Mutating a minibinder against bacterial adenosylcobinamide kinase

Target sequence: MLRLVTGGSCSGKSAFAEKLAIEEKKKHPAGTLYYVATMVPYDEECQERIRRHRRMRKDKDFVTRECHTDLSSLTAEKEDVFLIECLSNLLANEMYEKTGRLQEKSSAPSCVEEVIAAPVRRLAGQCAAVIVVTNEVFSEGIAFPQETALYLQLLGKSNCLLARAADSVTEVICGIPVERKK

Starting binder, 72 residues: MSEEKREYVEELLERLKLNADNLREFEEESGVPLNSIYEVNQRLSQVGIDVYEIRSADEAIEILERLLEENR

A model of the two together, with the target as the first chain:
């Protein structure tokens, strides 16, 4: 099962997605609840955000997996639940990190399908649930210091591909989750 | 309008034009309407645009283009 959670900066989408992942895990007691951390710790502010979120997750029985690039590297058992936070950081890493698979400037929409959308769909087919947190186009949630026209287009396309594949889409607005696709 | 506000409107317009196709597709695939997207609403409101009248990226583009033209 694939669930997409979206919203603006500071919307409460992360807290909602964590709650949703915990609820899904309760249906699958034999599995493991994973938090897939995509943010690279560039500076002290980022590191403090990462530390704060780790403390919150540890109390909620999340097992953290660092995955800055290549979601295909993740392995799953049938009863596992994955929370991927977040798609925008993952895309930025794939474009700009040394290990990124979109560094070649032939980043047509089909490349985003292979690098981003297909690995997510594969993982969702192997385990009980995958919950993906993404940012709206124009979001400030980018880990890298630069935004480019290409990045925004690829983020927009990635969001479209995941929304198409998702069994549900929830938009979180000012802390309130709104079901947009069931 | 001030020079800073004009530059902000021009940047917002450029971003909307660049992403118009993806914004239309995302609404179709996700059910999230354009005028509920927080970042779009916040930016449009900052330039005094009534978000009640925005139903699509094309409408937002048209309104911003008129704003720039009327305040040359």

The binder's first helix lies along a helical stretch of the target, A149 to R164. The following loop passes target strand residues E171 and R180, and the second helix meets the target loop carrying E136 and F138. The structures and all effects on binding come from computation, not experiment. Mutations are always in the binder, and each trial is compared with the parent, the best design so far.

Trial 1 is E25S+E39T. In the first helix, E25 forms salt bridges with target K157 and R164; in the second, E39 hydrogen-bonds through its backbone to target E136. The predicted consequence is greatly weakened binding. No reliable pose emerges. Losing the salt bridges is a plausible cause, though either mutation could be responsible.

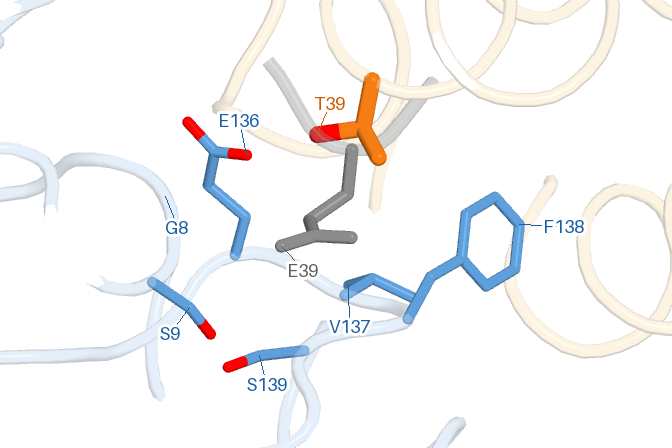
E39T on the parent's pose near target E136 and F138, with the old side chain gray, the new one orange and target residues blue. Here and below, any dashes link polar atoms that lie close in one sampled model; the discussion ignores those that don't recur across predictions.

Trial 2 is N22I+P33V. N22 hydrogen-bonds to the backbone of target Q153, and loop residue P33 rests against target R180. As a result of the pair, much of the predicted affinity is lost. The binder cannot be placed confidently, perhaps because isoleucine lacks the bonding amide or valine loosens the loop.

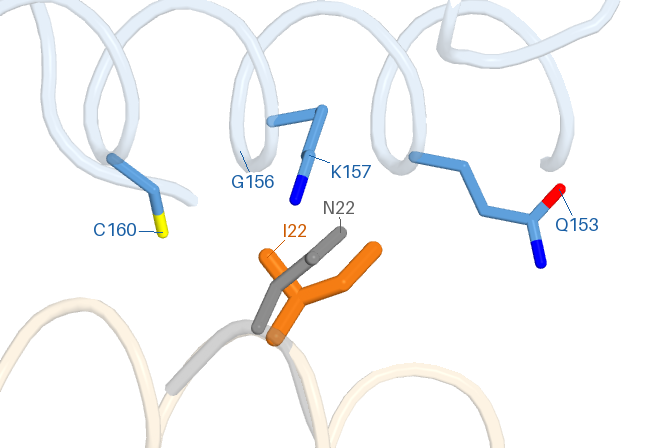
N22I beside target Q153, G156 and K157.

Trial 3 is N19G+V40I. N19 touches target V137 and L152, while V40 touches target F138. Set against the parent, the variant's modelled binding is far inferior. Its contacts are uncertain, but glycine may both remove packing and destabilize the first helix.

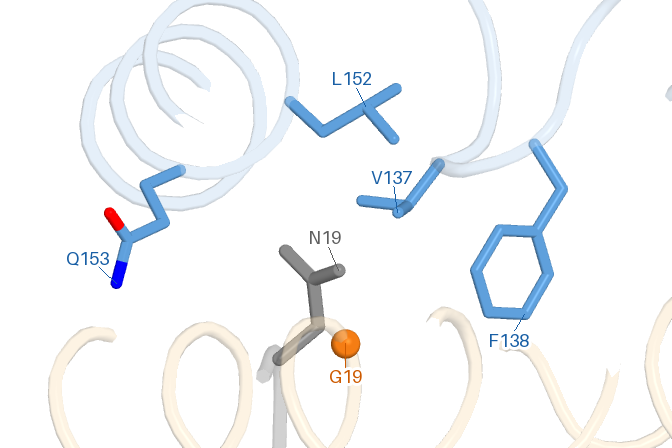
N19G on the parent's pose, near target V137 and L152.

Trial 4 is Y38E+V40I, both in the second helix. Y38 lies against target G8 and makes a backbone hydrogen bond to target E136; V40 meets target F138. Upon mutation, the complex is predicted to form much less readily. There is no dependable pose, although repulsion between the new glutamate and target E136 is a reasonable suspicion.

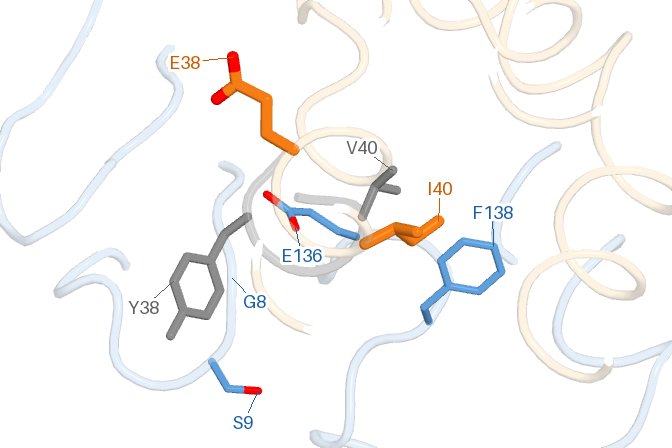
Y38E+V40I on the parent's pose, with target G8, E136 and F138.

Trial 5 is N19G+N35D. N19 sits against target V137 and L152, whereas loop residue N35 has no consistent partner. In the calculation, the pair appears to compromise binding severely, leaving the pose unresolved. A second loss involving N19G casts suspicion on glycine without isolating it.

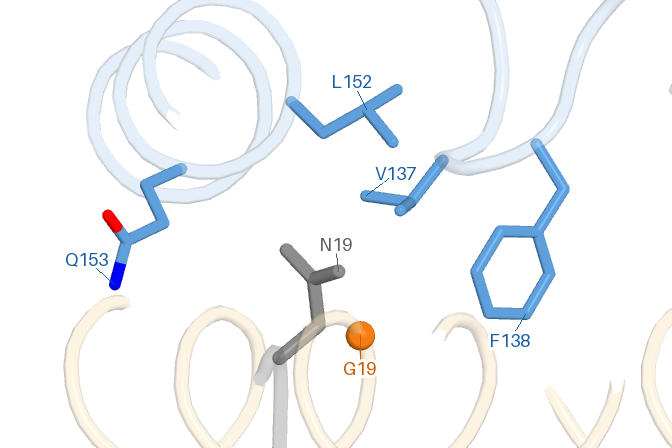
N19G overlaid on the parent's pose, beside target V137, F138 and L152.

Trial 6 is F26L+N35D. F26 covers target N159, C160 and A163, and N35 makes no lasting contact. Predicted binding is sharply down against the parent. No clear arrangement is found; leucine may be too small to replace the ring against the target helix.

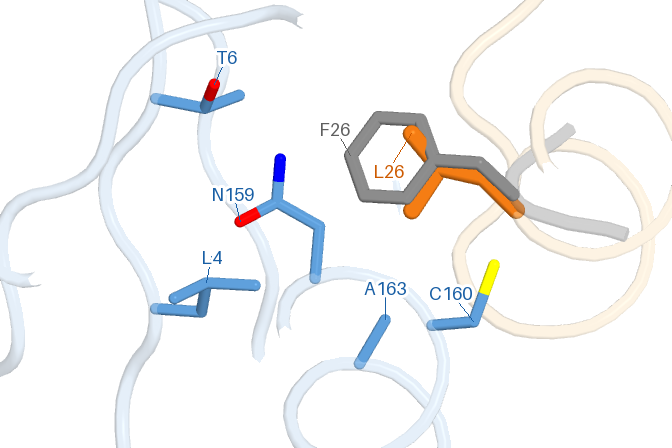
F26L facing target N159, C160 and A163.

Trial 7 is N19G+E25L. N19 contacts target V137 and L152, and E25 pairs with target K157 and R164. The computed consequence is much weaker binding, with no trustworthy pose. Leucine suits a helix but, like serine, cannot form salt bridges, which may add to any cost of the glycine.

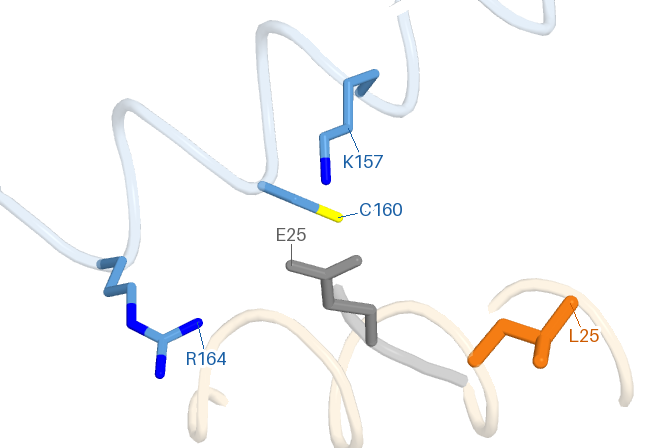
E25L near target K157, C160 and R164.

Trial 8 is F26L+R43F. F26 lies over target N159, C160 and A163, while R43, in the second helix, hydrogen-bonds to the backbone of target F138. The result is a large loss of predicted affinity. The new contacts cannot be read, but F26L is shared with trial 6, hinting again that the ring matters.

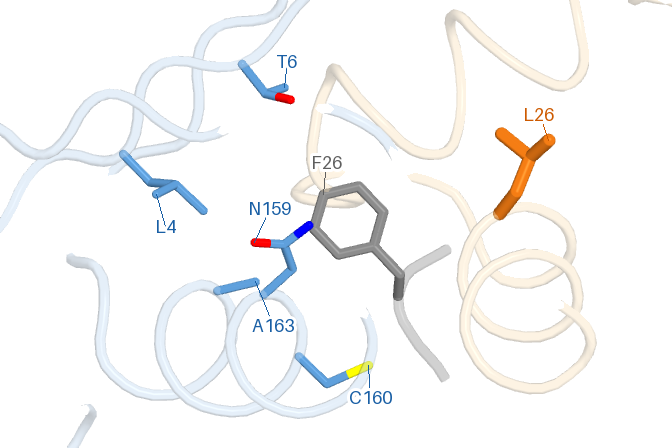
F26L on the parent's pose, by target N159, C160 and A163.

Trial 9 is R15E+V32Y. R15 forms a salt bridge with target E147 and leans on target F138 and L152; V32 fits against target E171 and R180. Compared with the parent, modelled binding is far poorer, and the placement is uncertain. Glutamate could repel target E147, or tyrosine could crowd the binder's loop against the strands.

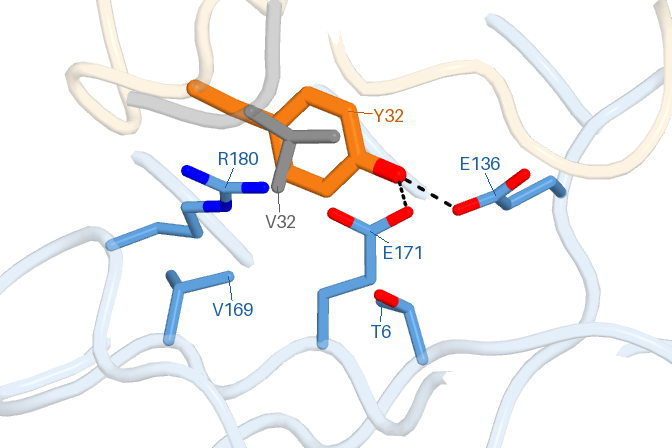
V32Y beside target V169, E171 and R180.

Trial 10 is E29G+S30W, at the end of the first helix. E29 touches target A163 and forms a salt bridge with target R164, and S30 touches target V169. With these changes, the complex is expected to form less readily. G29 loses contact, while W30 spreads over target C160, A163, R164, R180 and K181. The binder shifts, gaining backbone hydrogen bonds from its loop but losing the salt bridges from R15 to target E147 and from E25 to target K157. The added packing apparently does not repay those losses.

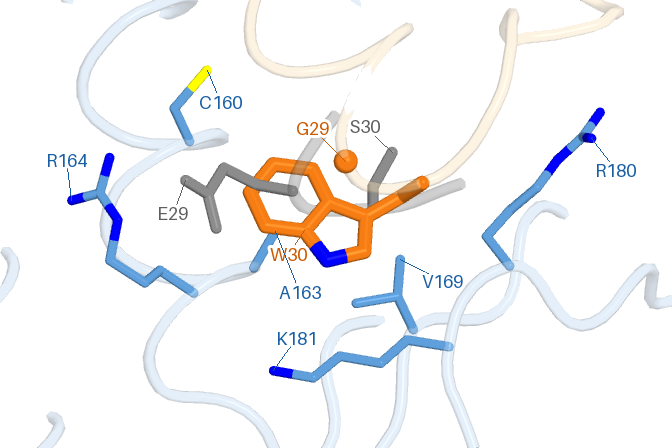
E29G+S30W among target A163, R164, V169 and R180.

Trial 11 is E25S+S36N. E25 bridges target K157 and R164, and loop residue S36 hydrogen-bonds to target E171. In the model, the pair appears to damage binding badly. No pose is convincing. All three variants lacking the E25 charge fare poorly, although the longer asparagine may also fit badly here.

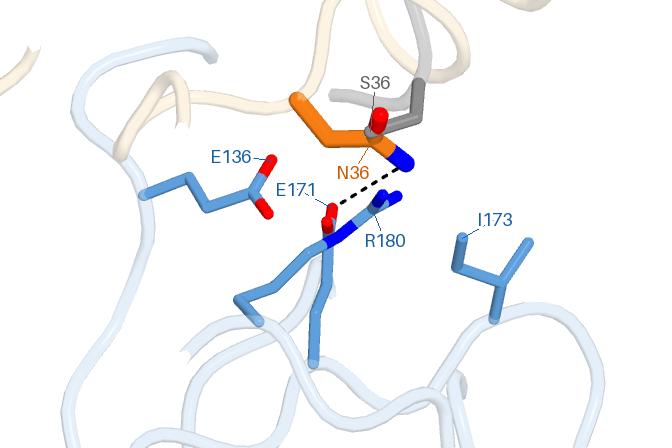
S36N near target E136, E171 and R180.

Trial 12 is N22E+E29F. N22 bonds to the backbone of target Q153 and sits on target G156; E29 pairs with target R164. Computed binding is far below the parent's, with no settled pose. A charge pressed against the target helix could be costly, as could giving up the salt bridge.

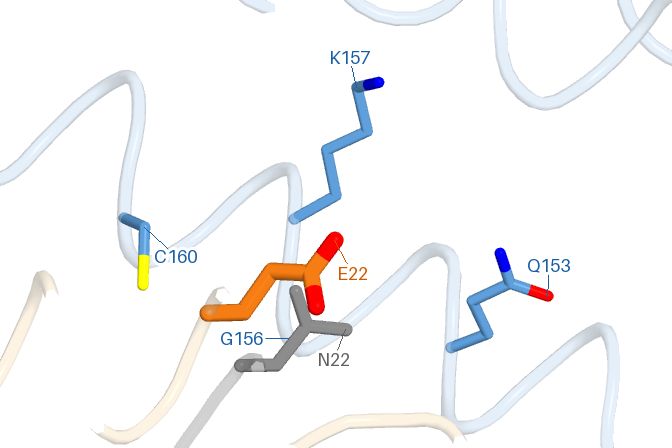
N22E beside target Q153, G156 and K157.

Trial 13 is R15Y+Y38L. R15 contacts target F138, L152 and E147, while Y38 contacts target G8 and E136. The predicted consequence is roughly preserved binding, and the starting design remains the parent. Y15 keeps the packing against target F138 and L152 without the salt bridge, and L38 trades the old contacts for target F138. Neither that salt bridge nor the Y38 ring seems indispensable, though the mutations could offset each other.

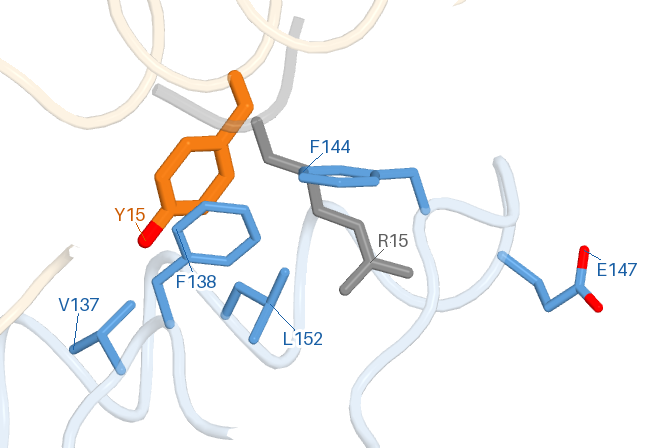
R15Y with target F138, E147 and L152.

Trial 14 is L16G+S30V, both in the first helix. L16 touches target F138, and S30 touches target V169. As a result, predicted affinity drops steeply. The geometry is too doubtful to show why, but glycine removes a hydrophobic side chain, and both replacements are mediocre helix formers.

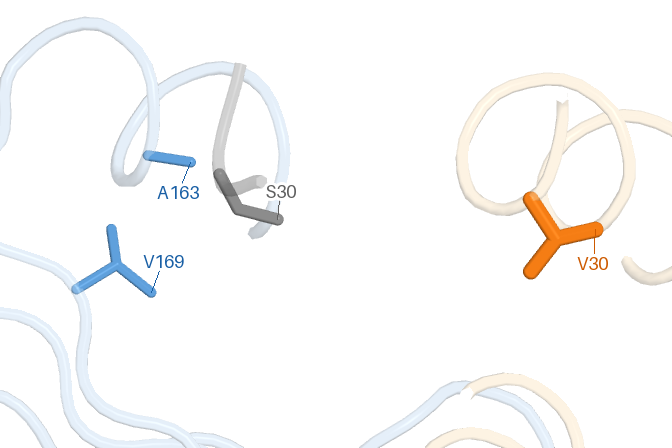
S30V on the parent's pose, next to target A163 and V169.

Trial 15 is E39S+V40I. E39 makes a backbone hydrogen bond to target E136 and lies against target F138 and S139; V40 also meets target F138. Set against the parent, modelled binding is superior, and both mutations are carried forward. S39 keeps the backbone bond and adds hydrogen bonds to target E136 and the backbone of target V137, while I40 stays on target F138. A small hydroxyl probably suits this spot better than an acid beside another acid. Neither mutation is isolated, but V40I is evidently tolerable here, which points toward its partners in trials 3 and 4.

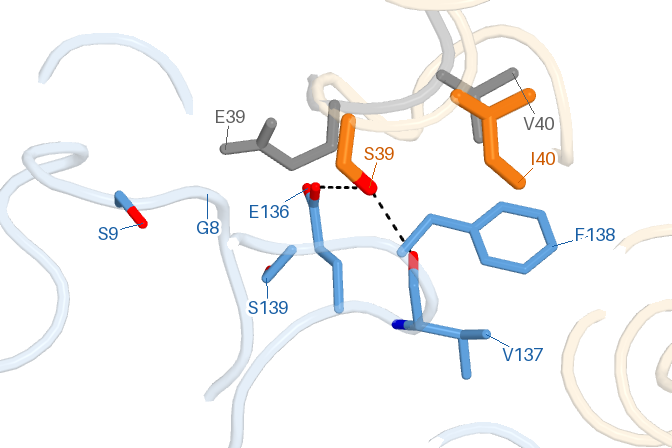
E39S+V40I against target E136, V137, F138 and S139.

Trial 16 is E29L+V32K. In the new parent, E29 rests on target A163 and R164, and V32 on target E171 and R180. Upon mutation, the complex is predicted to form less readily. L29 keeps the same neighbors, but K32 only grazes target R180. The binder shifts, losing the E25 salt bridge to target K157 and the contacts of S30 and P33, despite gains earlier in the first helix. Lysine may be too long and too positive to replace valine beside an arginine.

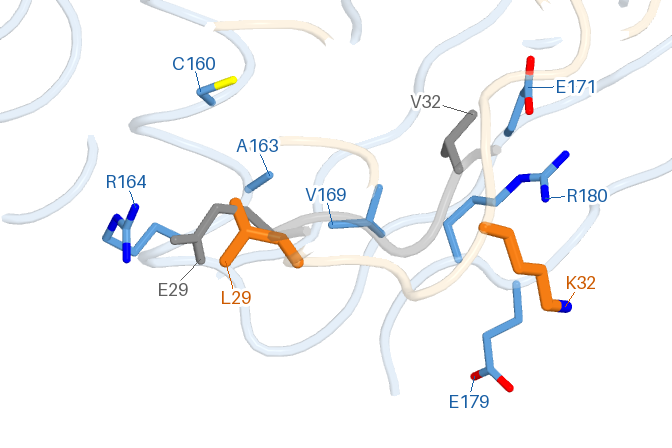
E29L+V32K near target A163, R164, E171 and R180.

Trial 17 is E28R+R43M. E28, in the first helix, has no regular target contact; R43 touches target F138 and hydrogen-bonds to its backbone. In the calculation, the pair appears to boost binding, so both join the parent. M43 keeps the packing without the bond, N19 and L23 gain contact with target F138, and Y38 regains target G8. Methionine may favor a more hydrophobic enclosure around the ring. R28 still has no steady partner, so contacts do not explain any contribution it makes.

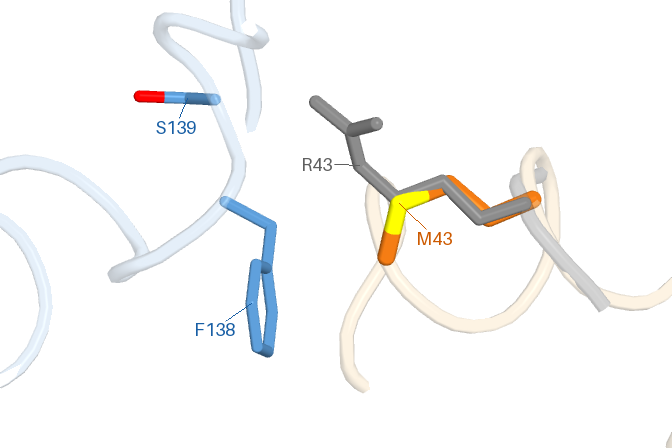
R43M beside target F138 and S139.

Trial 18 is N22I+F26L. N22 bonds to the backbone of target Q153 and touches target G156 and K157; F26 covers target N159, C160 and A163. Predicted binding is far down against the parent, with no credible pose. The gains elsewhere apparently cannot make up for removing both the amide and the ring.

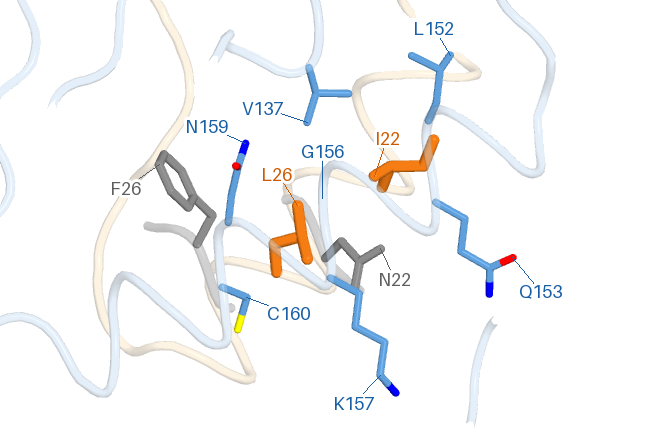
N22I+F26L along target Q153, G156, N159 and C160.

The best design overall comes from trial 17 and carries E28R+E39S+V40I+R43M. It is predicted to bind far better than the start, and its interface is modelled with confidence.

Final sequence: MSEEKREYVEELLERLKLNADNLREFERESGVPLNSIYSINQMLSQVGIDVYEIRSADEAIEILERLLEENR

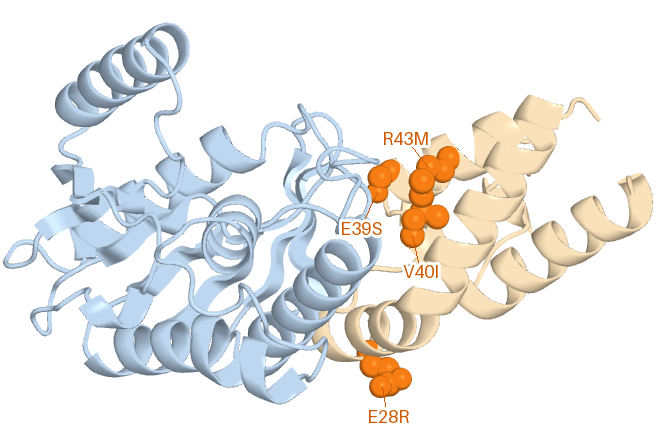
The whole final complex, with the target pale blue, the binder pale orange and the side chains changed from the start as orange spheres.

The predictions favor a binder that surrounds target F138 with largely hydrophobic packing, here from L16, L23, I40 and M43, helped by R15 and N19. Next to that, they favor a small polar side chain at binder position 39, where serine hydrogen-bonds to target E136 alongside backbone bonds from binder positions 38 and 39. Along the target helix, the preferred binder keeps an amide at 22 for the backbone of target Q153, an acid at 25 for target K157 and R164, and an aromatic ring at 26, with E29 also meeting target R164. Compact S30, V32, P33 and S36 fit against the target strands.

The changes to avoid appear to be glycine on the contact face of the first helix, bulky or positive residues around binder positions 30 and 32, and new acids at 15, 22 or 38. Because every trial changes two residues, these single-position preferences are inferences, best supported at 19, 22, 25 and 26, where large predicted losses recur with different partner mutations.